Reading a nanobody interface with a Morganellaceae phage protein

The starting design is a 119-residue nanobody, modelled with all three of its binding loops (CDRs) against a phage protein from Morganellaceae.

Target sequence: MINNSFHLTQIIASVWGDPSDITDAIWQAGYRKPERGEKEIAALTIDIMEGVPDIVPYNLRPKNLDDILSWELNDIIFDATWSDKVTPAGVAKIILENGYQKGGE

Starting design: QVQLQESGGGLVQAGGSLRLSCAASGFTFSDANMGWYRQAPGKEREFVAAIRSVVNIRYADSVKGRFTISRDNAKNTVYLQMNSLKPEDTAVYYCAAVLLAGGGSDEYWGQGTQVTVSS

This is the structural model for those sequences.
């Protein structure tokens, strides 16, 4: 029986390299955190927008909720790729430990 | 052979600025996540900043708004612009590179450059 850990590892391995490519692949596969309340989302939005570097061009800055949520995922993935001896399976484990799951499951 | 060579360290008064450079060779620079760590006497090495691209930049909370990381892929060089320096920024600064390849990662470190901020 294939589970999210194996599925997520295969996705990450297929695009192993640029953290943005990994993020896009995971996002396109439908991985999301469970729905959060308005107060949590507002706090996250402030945190993400304050963390966007000044050098980021306007067209690449987050503009809507999906951009904020995918930026959150990208932050986790980029941080994970700084780890010593990181692998696709290790990144998949970190993503699942952060509460990501495929939609409605 | 992979080499990371830091430069630009030195002595500076509080409130001043320094720009660190790290020249890299022996790998495809544009494929690497580049970053800076620092270690003060009697403290553990701590993360300062990392960059892959303009959308993948991270800073430690203690340096946000004061330090800026950038890279020039044509020169195989990563930079750390340090403004509004404080005595607490005194440390040896290390350049680091992480390459994701072959289903795993390779991590490389420079020798470090001393930054001393006097009050």
């Amino acid at each position: 029986m294939i589970n999210n850990s194996f599925h997520l590892t295969q996705i990450i391995a297929s695009v192993w390299g640029d953290p943005s490519d990994i993020t896009d692949a995971i996002w396109q596969a439908g991985y999301r955190k469970p729905e959060r309340g308005e107060k949590e989302i507002a706090a996250l939005t402030i945190d993400i927008m304050e963390g966007v570097p000044d050098i980021v061009p306007y067209n690449l800055r987050p503009k809507n909720l999906d951009d904020i949520l995918s930026w959150e995922l990208n932050d986790i993935i980029f941080d994970a790729t700084w780890s010593d001896k990181v692998t696709p399976a290790g990144v998949a484990k970190i993503i699942l430990e952060n509460g990501y799951q495929k939609g409605g499951e | 052979q992979v080499q990371l060579q830091e430069s630009g360290g030195g002595l500076v008064q509080a409130g001043g600025s320094l720009r660190l450079s790290c020249a890299a060779s022996g790998f495809t620079f544009s494929d690497a996540n580049m970053g800076w760590y620092r270690q003060a006497p009697g403290k553990e090495r701590e993360f300062v900043a990392a960059i892959r691209s303009v959308v993948n930049i991270r800073y430690a909370d203690s340096v946000k708004g004061r330090f800026t990381i950038s890279r020039d892929n044509a020169k195989n060089t990563v930079y750390l612009q340090m403004n509004s320096l404080k005595p607490e920024d005194t440390a040896v600064y290390y350049c680091a590179a992480v390459l994701l390849a072959g289903g795993g990662s390779d991590e490389y470190w420079g020798q470090g450059t001393q930054v001393t901020v006097s009050s």

Numbering is sequential along each chain, not by an antibody scheme. The binder's Asn33 in CDR1 and Ala50 in CDR2 rest against two aromatic target residues, Phe78 and Trp82. CDR2 also reaches the target's Leu60 and Trp71, while CDR3 lies along its Trp16, Gly17 and Val86.

All structures and outcomes here are computed, not measured in an assay. Each step alters the parent sequence, meaning the best design so far.

Step 1 puts proline in place of Gly35, tyrosine in place of Val98 and aspartate in place of Gly104, leaving a much weaker predicted binder. In the parent, Val98 leans on target Trp82, Gly35 grazes it, and the Gly104 backbone hydrogen-bonds to target Trp16. The variant cannot be placed reliably, so crowding near Trp82 is only a guess.

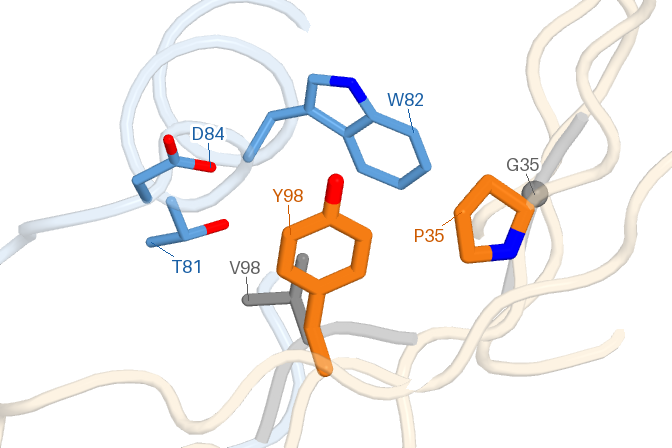
Tyrosine in place of Val98 and proline in place of Gly35 near target Trp82, with old side chains gray, new ones orange and target residues blue. Throughout, dashed lines are the polar contacts of just the one model drawn; the text counts only contacts that most of the models share.

Given isoleucine in place of Val55, lysine in place of Val98 and glutamate in place of Ala101, the step 2 variant is expected to surpass the parent sequence. Binder residue 55 keeps target Trp71 and trades Leu60 for Val56, while Glu101 stays peripheral. Lys98 still lies against target Trp82 and adds a hydrogen bond to the Ser83 backbone. Lysine's long stem and polar tip plausibly suit that spot, although the credit cannot be divided. All three substitutions carry forward.

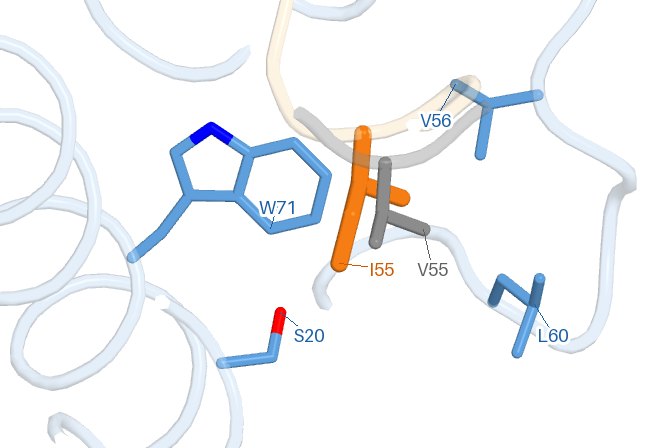
Isoleucine in place of Val55, with target Val56, Leu60 and Trp71.

In step 3, with valine in place of Asn56 and tyrosine in place of both Leu100 and Glu107, predicted binding strength shrinks sharply. Valine cannot make Asn56's hydrogen bond to target Ser20, and tyrosine may fit poorly where Leu100 meets target Trp16 and Gly17. No trustworthy pose emerges to test either idea.

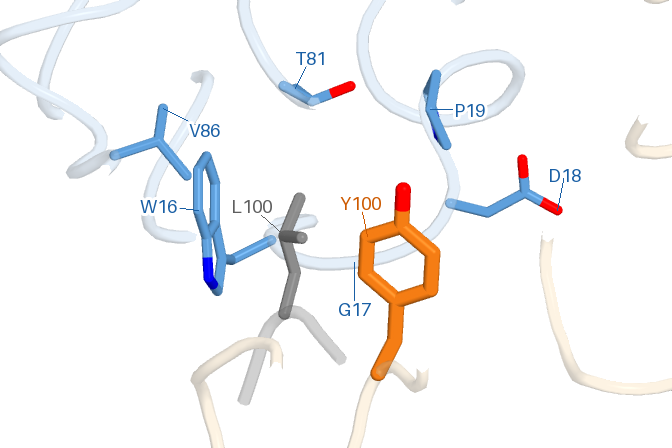
Tyrosine in place of Leu100, with target Trp16, Gly17, Thr81 and Val86.

For step 4, with leucine in place of Val54, aspartate in place of the binder's Ile55 and valine in place of Ile57, we'd expect far weaker binding than the parent's. Leu54 and Val57 keep their predecessors' partners, but Asp55 exchanges target Val56 and Trp71 for Leu60. Burying a charge against this nonpolar patch is a likely cost.

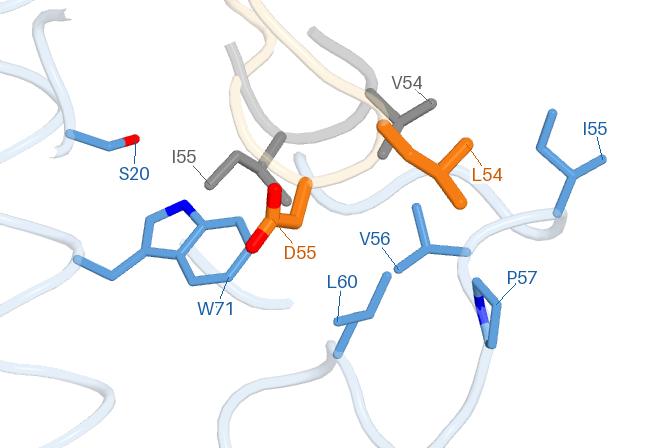
Aspartate in place of binder Ile55 and leucine in place of Val54, with target Ile55, Pro57, Leu60 and Trp71.

Introduced alone in step 5, lysine in place of Arg58 is a predicted improvement. Arginine in the parent and lysine in the variant both touch target Phe78 and form a salt bridge with Asp79, so these contacts do not explain the gain. Nearby, the binder's Ile55 gains a backbone hydrogen bond to target Asn74, while Asn56 loses its bond to target Ser20, suggesting that CDR2 resettles. This variant becomes the parent sequence.

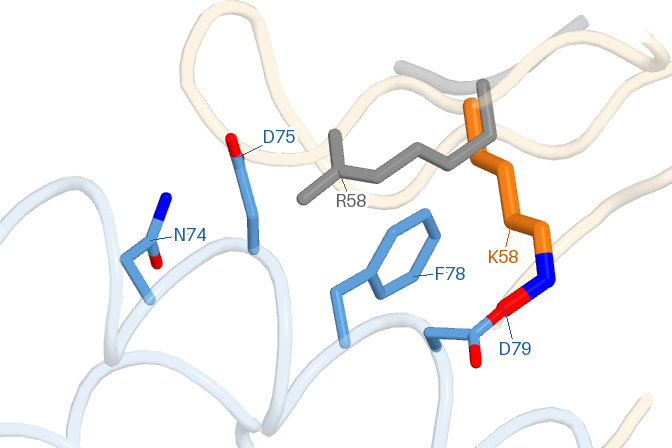
Lysine in place of Arg58, with target Asp75, Phe78 and Asp79.

Step 6 puts tyrosine in place of Ile51, lysine in place of Arg52 and tryptophan in place of Asn56, leaving a far weaker binder in the prediction. In the parent, Arg52 pairs with target Asp18, and Asn56 now hydrogen-bonds to target Asn74 beside Phe78. Tryptophan may be too bulky there, but the variant has no dependable pose to inspect.

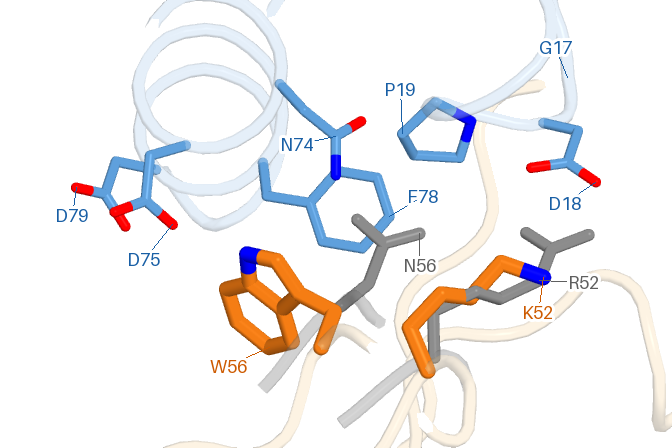
Tryptophan in place of Asn56 and lysine in place of Arg52, with target Asp18, Asn74 and Phe78.

Given lysine in place of Gly35, the step 7 variant is expected to fall far short of the parent. Either residue only grazes target Trp82, but the neighbours change: the binder's Asn33 loses its packing against target Phe78 and Trp82, and framework Tyr37 loses its own against Trp82. A long side chain here seems to disturb how the binder cradles that ring.

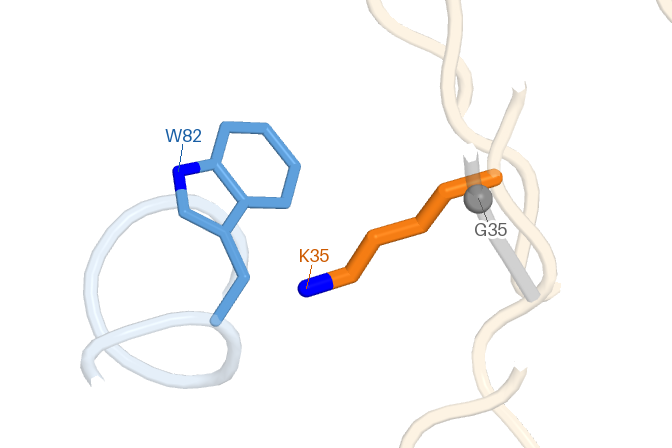
Lysine in place of Gly35, with target Trp82.

In step 8, with proline in place of Leu100, leucine in place of Gly103 and glycine in place of Ser105, modelled binding drops steeply. Pro100 scarcely reaches target Trp16 and Gly17, which leucine covers, and residues 103 and 105 have no lasting contact. CDR3's hydrogen bonds to target Trp16 and Val86 disappear, as though the loop peels away.

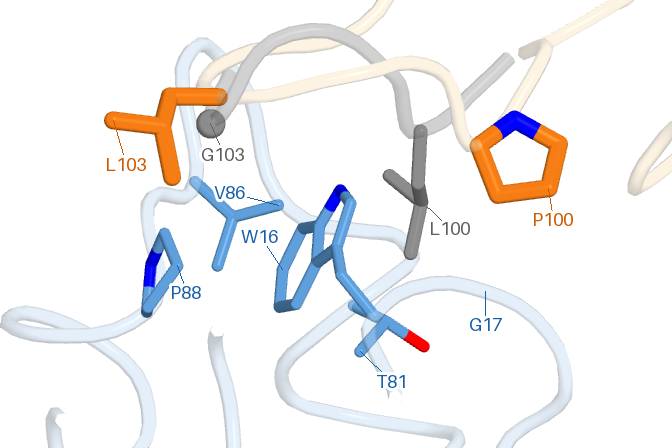
Proline in place of Leu100 and leucine in place of Gly103, with target Trp16, Gly17 and Pro88.

For histidine in place of Leu100, step 9, we'd expect weaker binding than the parent's. Histidine retains target Trp16 and Thr81 but not Gly17. Hydrogen bonds also shift, with those to target Asn74 and Ser83 lost and others to Ser20 and Thr81 gained. The site appears to prefer an aliphatic side chain to a polar ring.

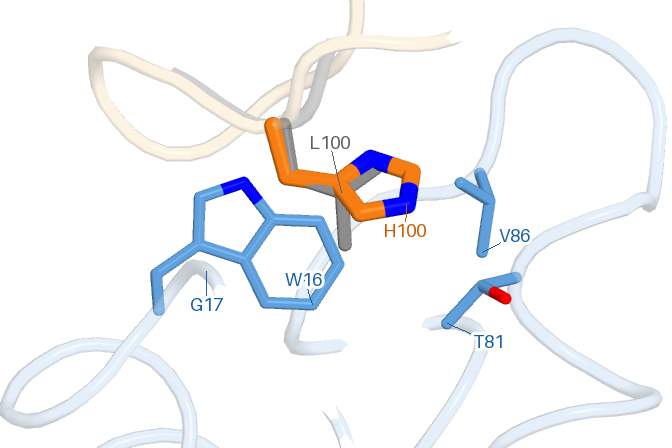
Histidine in place of Leu100, with target Trp16, Gly17 and Thr81.

Introduced together in step 10, isoleucine in place of Met34, leucine in place of Asn56 and tryptophan in place of Gly104 are a large predicted setback. Residue 34 stays marginal, Leu56 adds contact with target Pro19, and Trp104 reaches target Thr87. However, binder residues 55 and 56 both lose their hydrogen bonds to target Asn74, which the extra packing may not repay.

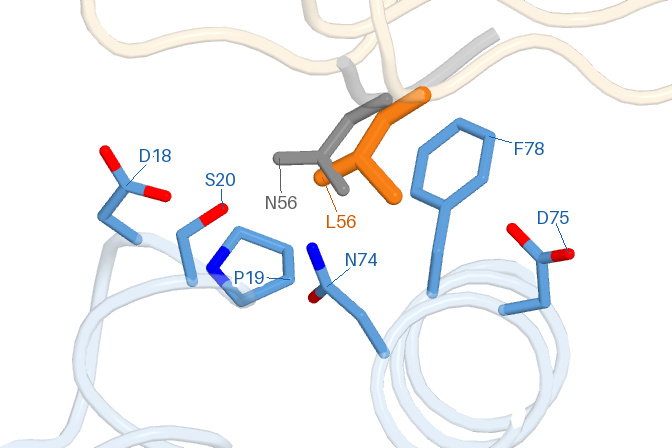
Leucine in place of Asn56, with target Pro19, Asn74 and Phe78.

Step 11 puts leucine in place of Asn33, lysine in place of Arg52 and methionine in place of Lys58, giving a stronger predicted binder. Leu33 adds target Pro19 and Thr81 to its contacts with Phe78 and Trp82, and Lys52 preserves the salt bridge to target Asp18. Met58 gives up the bridge to target Asp79 but reaches Trp82. Fuller nonpolar cover of the two rings may explain the joint gain, and all three substitutions enter the parent sequence.

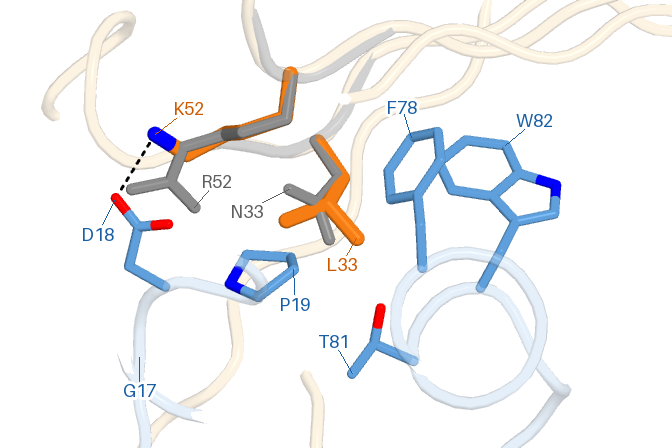
Leucine in place of Asn33 and lysine in place of Arg52, with target Asp18, Pro19, Phe78 and Trp82.

Given aspartate in place of Leu33, lysine in place of Ala50 and arginine in place of Met58, the step 12 variant is expected to fall well below the parent. Lys50 and Arg58 both form salt bridges to target Asp79, and Arg58 also to Asp75. Yet target Trp82 loses its hydrogen bond to binder Tyr37 and its packing with Phe47, and the bridge to target Asp18 breaks. New ion pairs apparently cannot offset ringing an aromatic patch with charges.

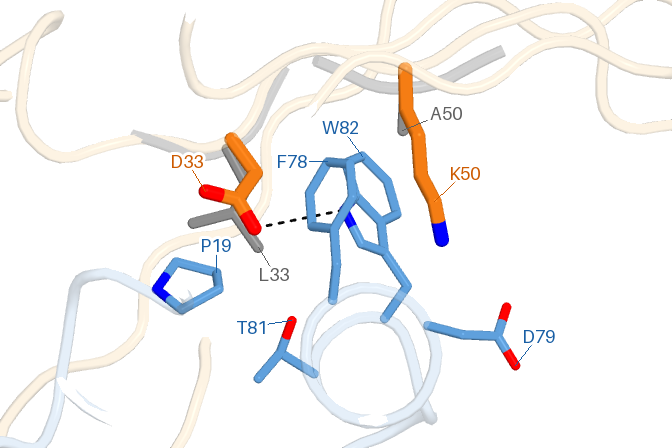
Aspartate in place of Leu33 and lysine in place of Ala50, with target Phe78, Asp79 and Trp82.

In step 13, with histidine in place of Lys52, lysine in place of Met58 and arginine in place of Lys98, computed binding strength shrinks. His52 lacks the salt bridge to target Asp18, and Lys58 trades target Trp82 for a bridge to Asp79. Arg98 adds a hydrogen bond to the target's Thr81 backbone, but CDR3 loses those to Lys85 and Val86. The losses seem to outweigh the gains.

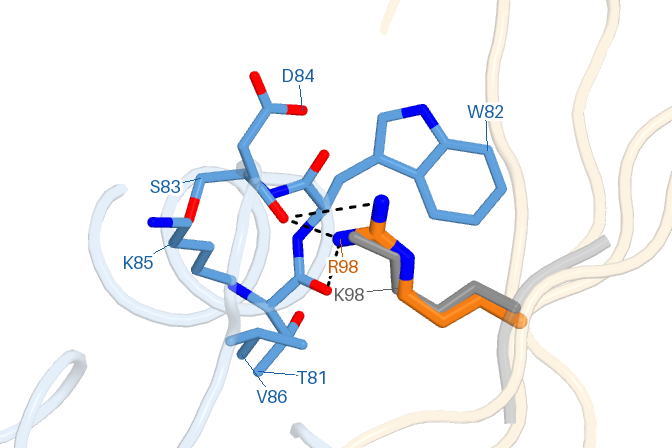
Arginine in place of Lys98, with target Thr81, Trp82 and Ser83.

For step 14, with glutamine in place of Leu33 and isoleucine in place of both Lys98 and Glu101, we'd expect much weaker binding than the parent's. The variant's placement is uncertain, so only chemistry guides us. Glutamine brings polarity to the aromatic patch, and isoleucine cannot reproduce lysine's hydrogen bonds to the target backbone at Trp82 and Ser83.

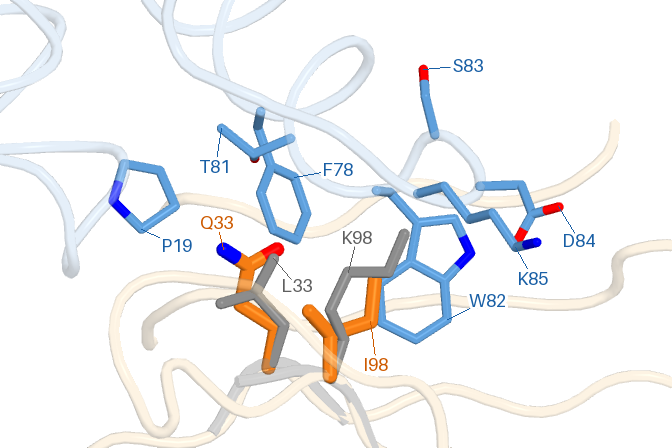
Glutamine in place of Leu33 and isoleucine in place of Lys98, overlaid on the parent's pose, with target Phe78, Trp82 and Ser83.

In step 15, tryptophan in place of both Ile51 and Asn56, with threonine in place of Leu100, is a severe predicted setback. No convincing complex forms in the model. Plausibly, the variant misses both Asn56's hydrogen bond to target Asn74 and Leu100's cover of target Trp16, Gly17 and Thr81.

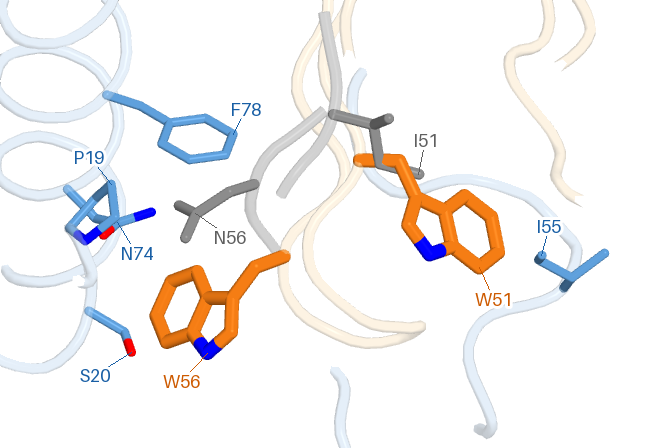
Tryptophan in place of Asn56 and Ile51, with target Pro19, Asn74 and Phe78.

Step 16 puts isoleucine in place of Asn56, which alone leaves a far weaker predicted binder. Asparagine rests on target Phe78 while hydrogen-bonding to Asn74, whereas the variant finds no reliable pose. Every variant replacing Asn56 fares much worse, suggesting that its small polar amide matters.

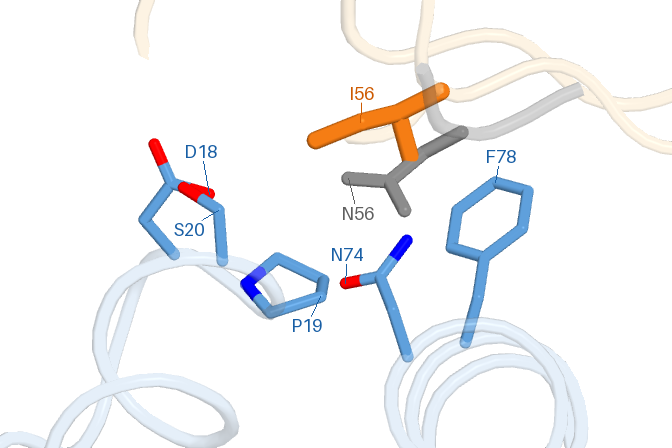
Isoleucine in place of Asn56, with target Ser20, Asn74 and Phe78.

The best design overall comes from step 11 and is predicted to bind far better than the start, with a confidently modelled interface. It differs from the start by Leu33, Lys52, Ile55, Met58, Lys98 and Glu101.

Final design: QVQLQESGGGLVQAGGSLRLSCAASGFTFSDALMGWYRQAPGKEREFVAAIKSVINIMYADSVKGRFTISRDNAKNTVYLQMNSLKPEDTAVYYCAAKLLEGGGSDEYWGQGTQVTVSS

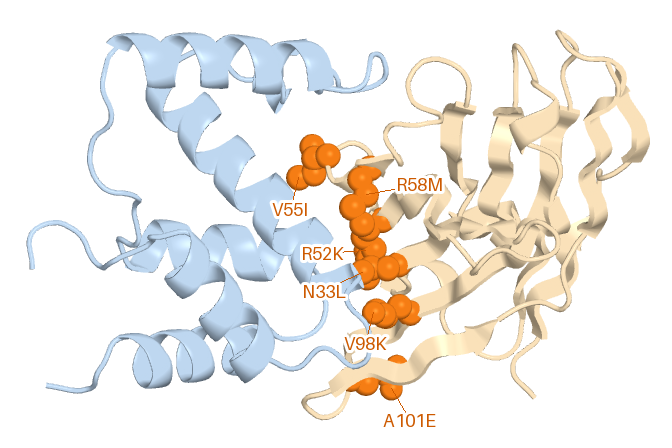
The final complex, with the target pale blue, the binder pale orange and side chains that differ from the start as orange spheres.

The predictions favor a binder that surrounds target Phe78 and Trp82 with largely nonpolar side chains, here Leu33, Tyr37, Phe47, Ala50 and Met58, while keeping glycine at position 35. On either side, they favor aliphatic residues at binder position 55, against target Leu60 and Trp71, and at 100, against target Trp16 and Gly17. The favored polar contacts are specific: a positive residue at 52 for target Asp18, asparagine at 56 for target Asn74, and lysine at 98 for the target backbone at Trp82 and Ser83.

Single substitutions argue against lysine at binder position 35, isoleucine at 56 and histidine at 100. Less directly, grouped substitutions argue against aspartate at 33 or 55, other hydrophobic residues at 56, proline at 100, and salt bridges gained at the expense of packing around target Trp82.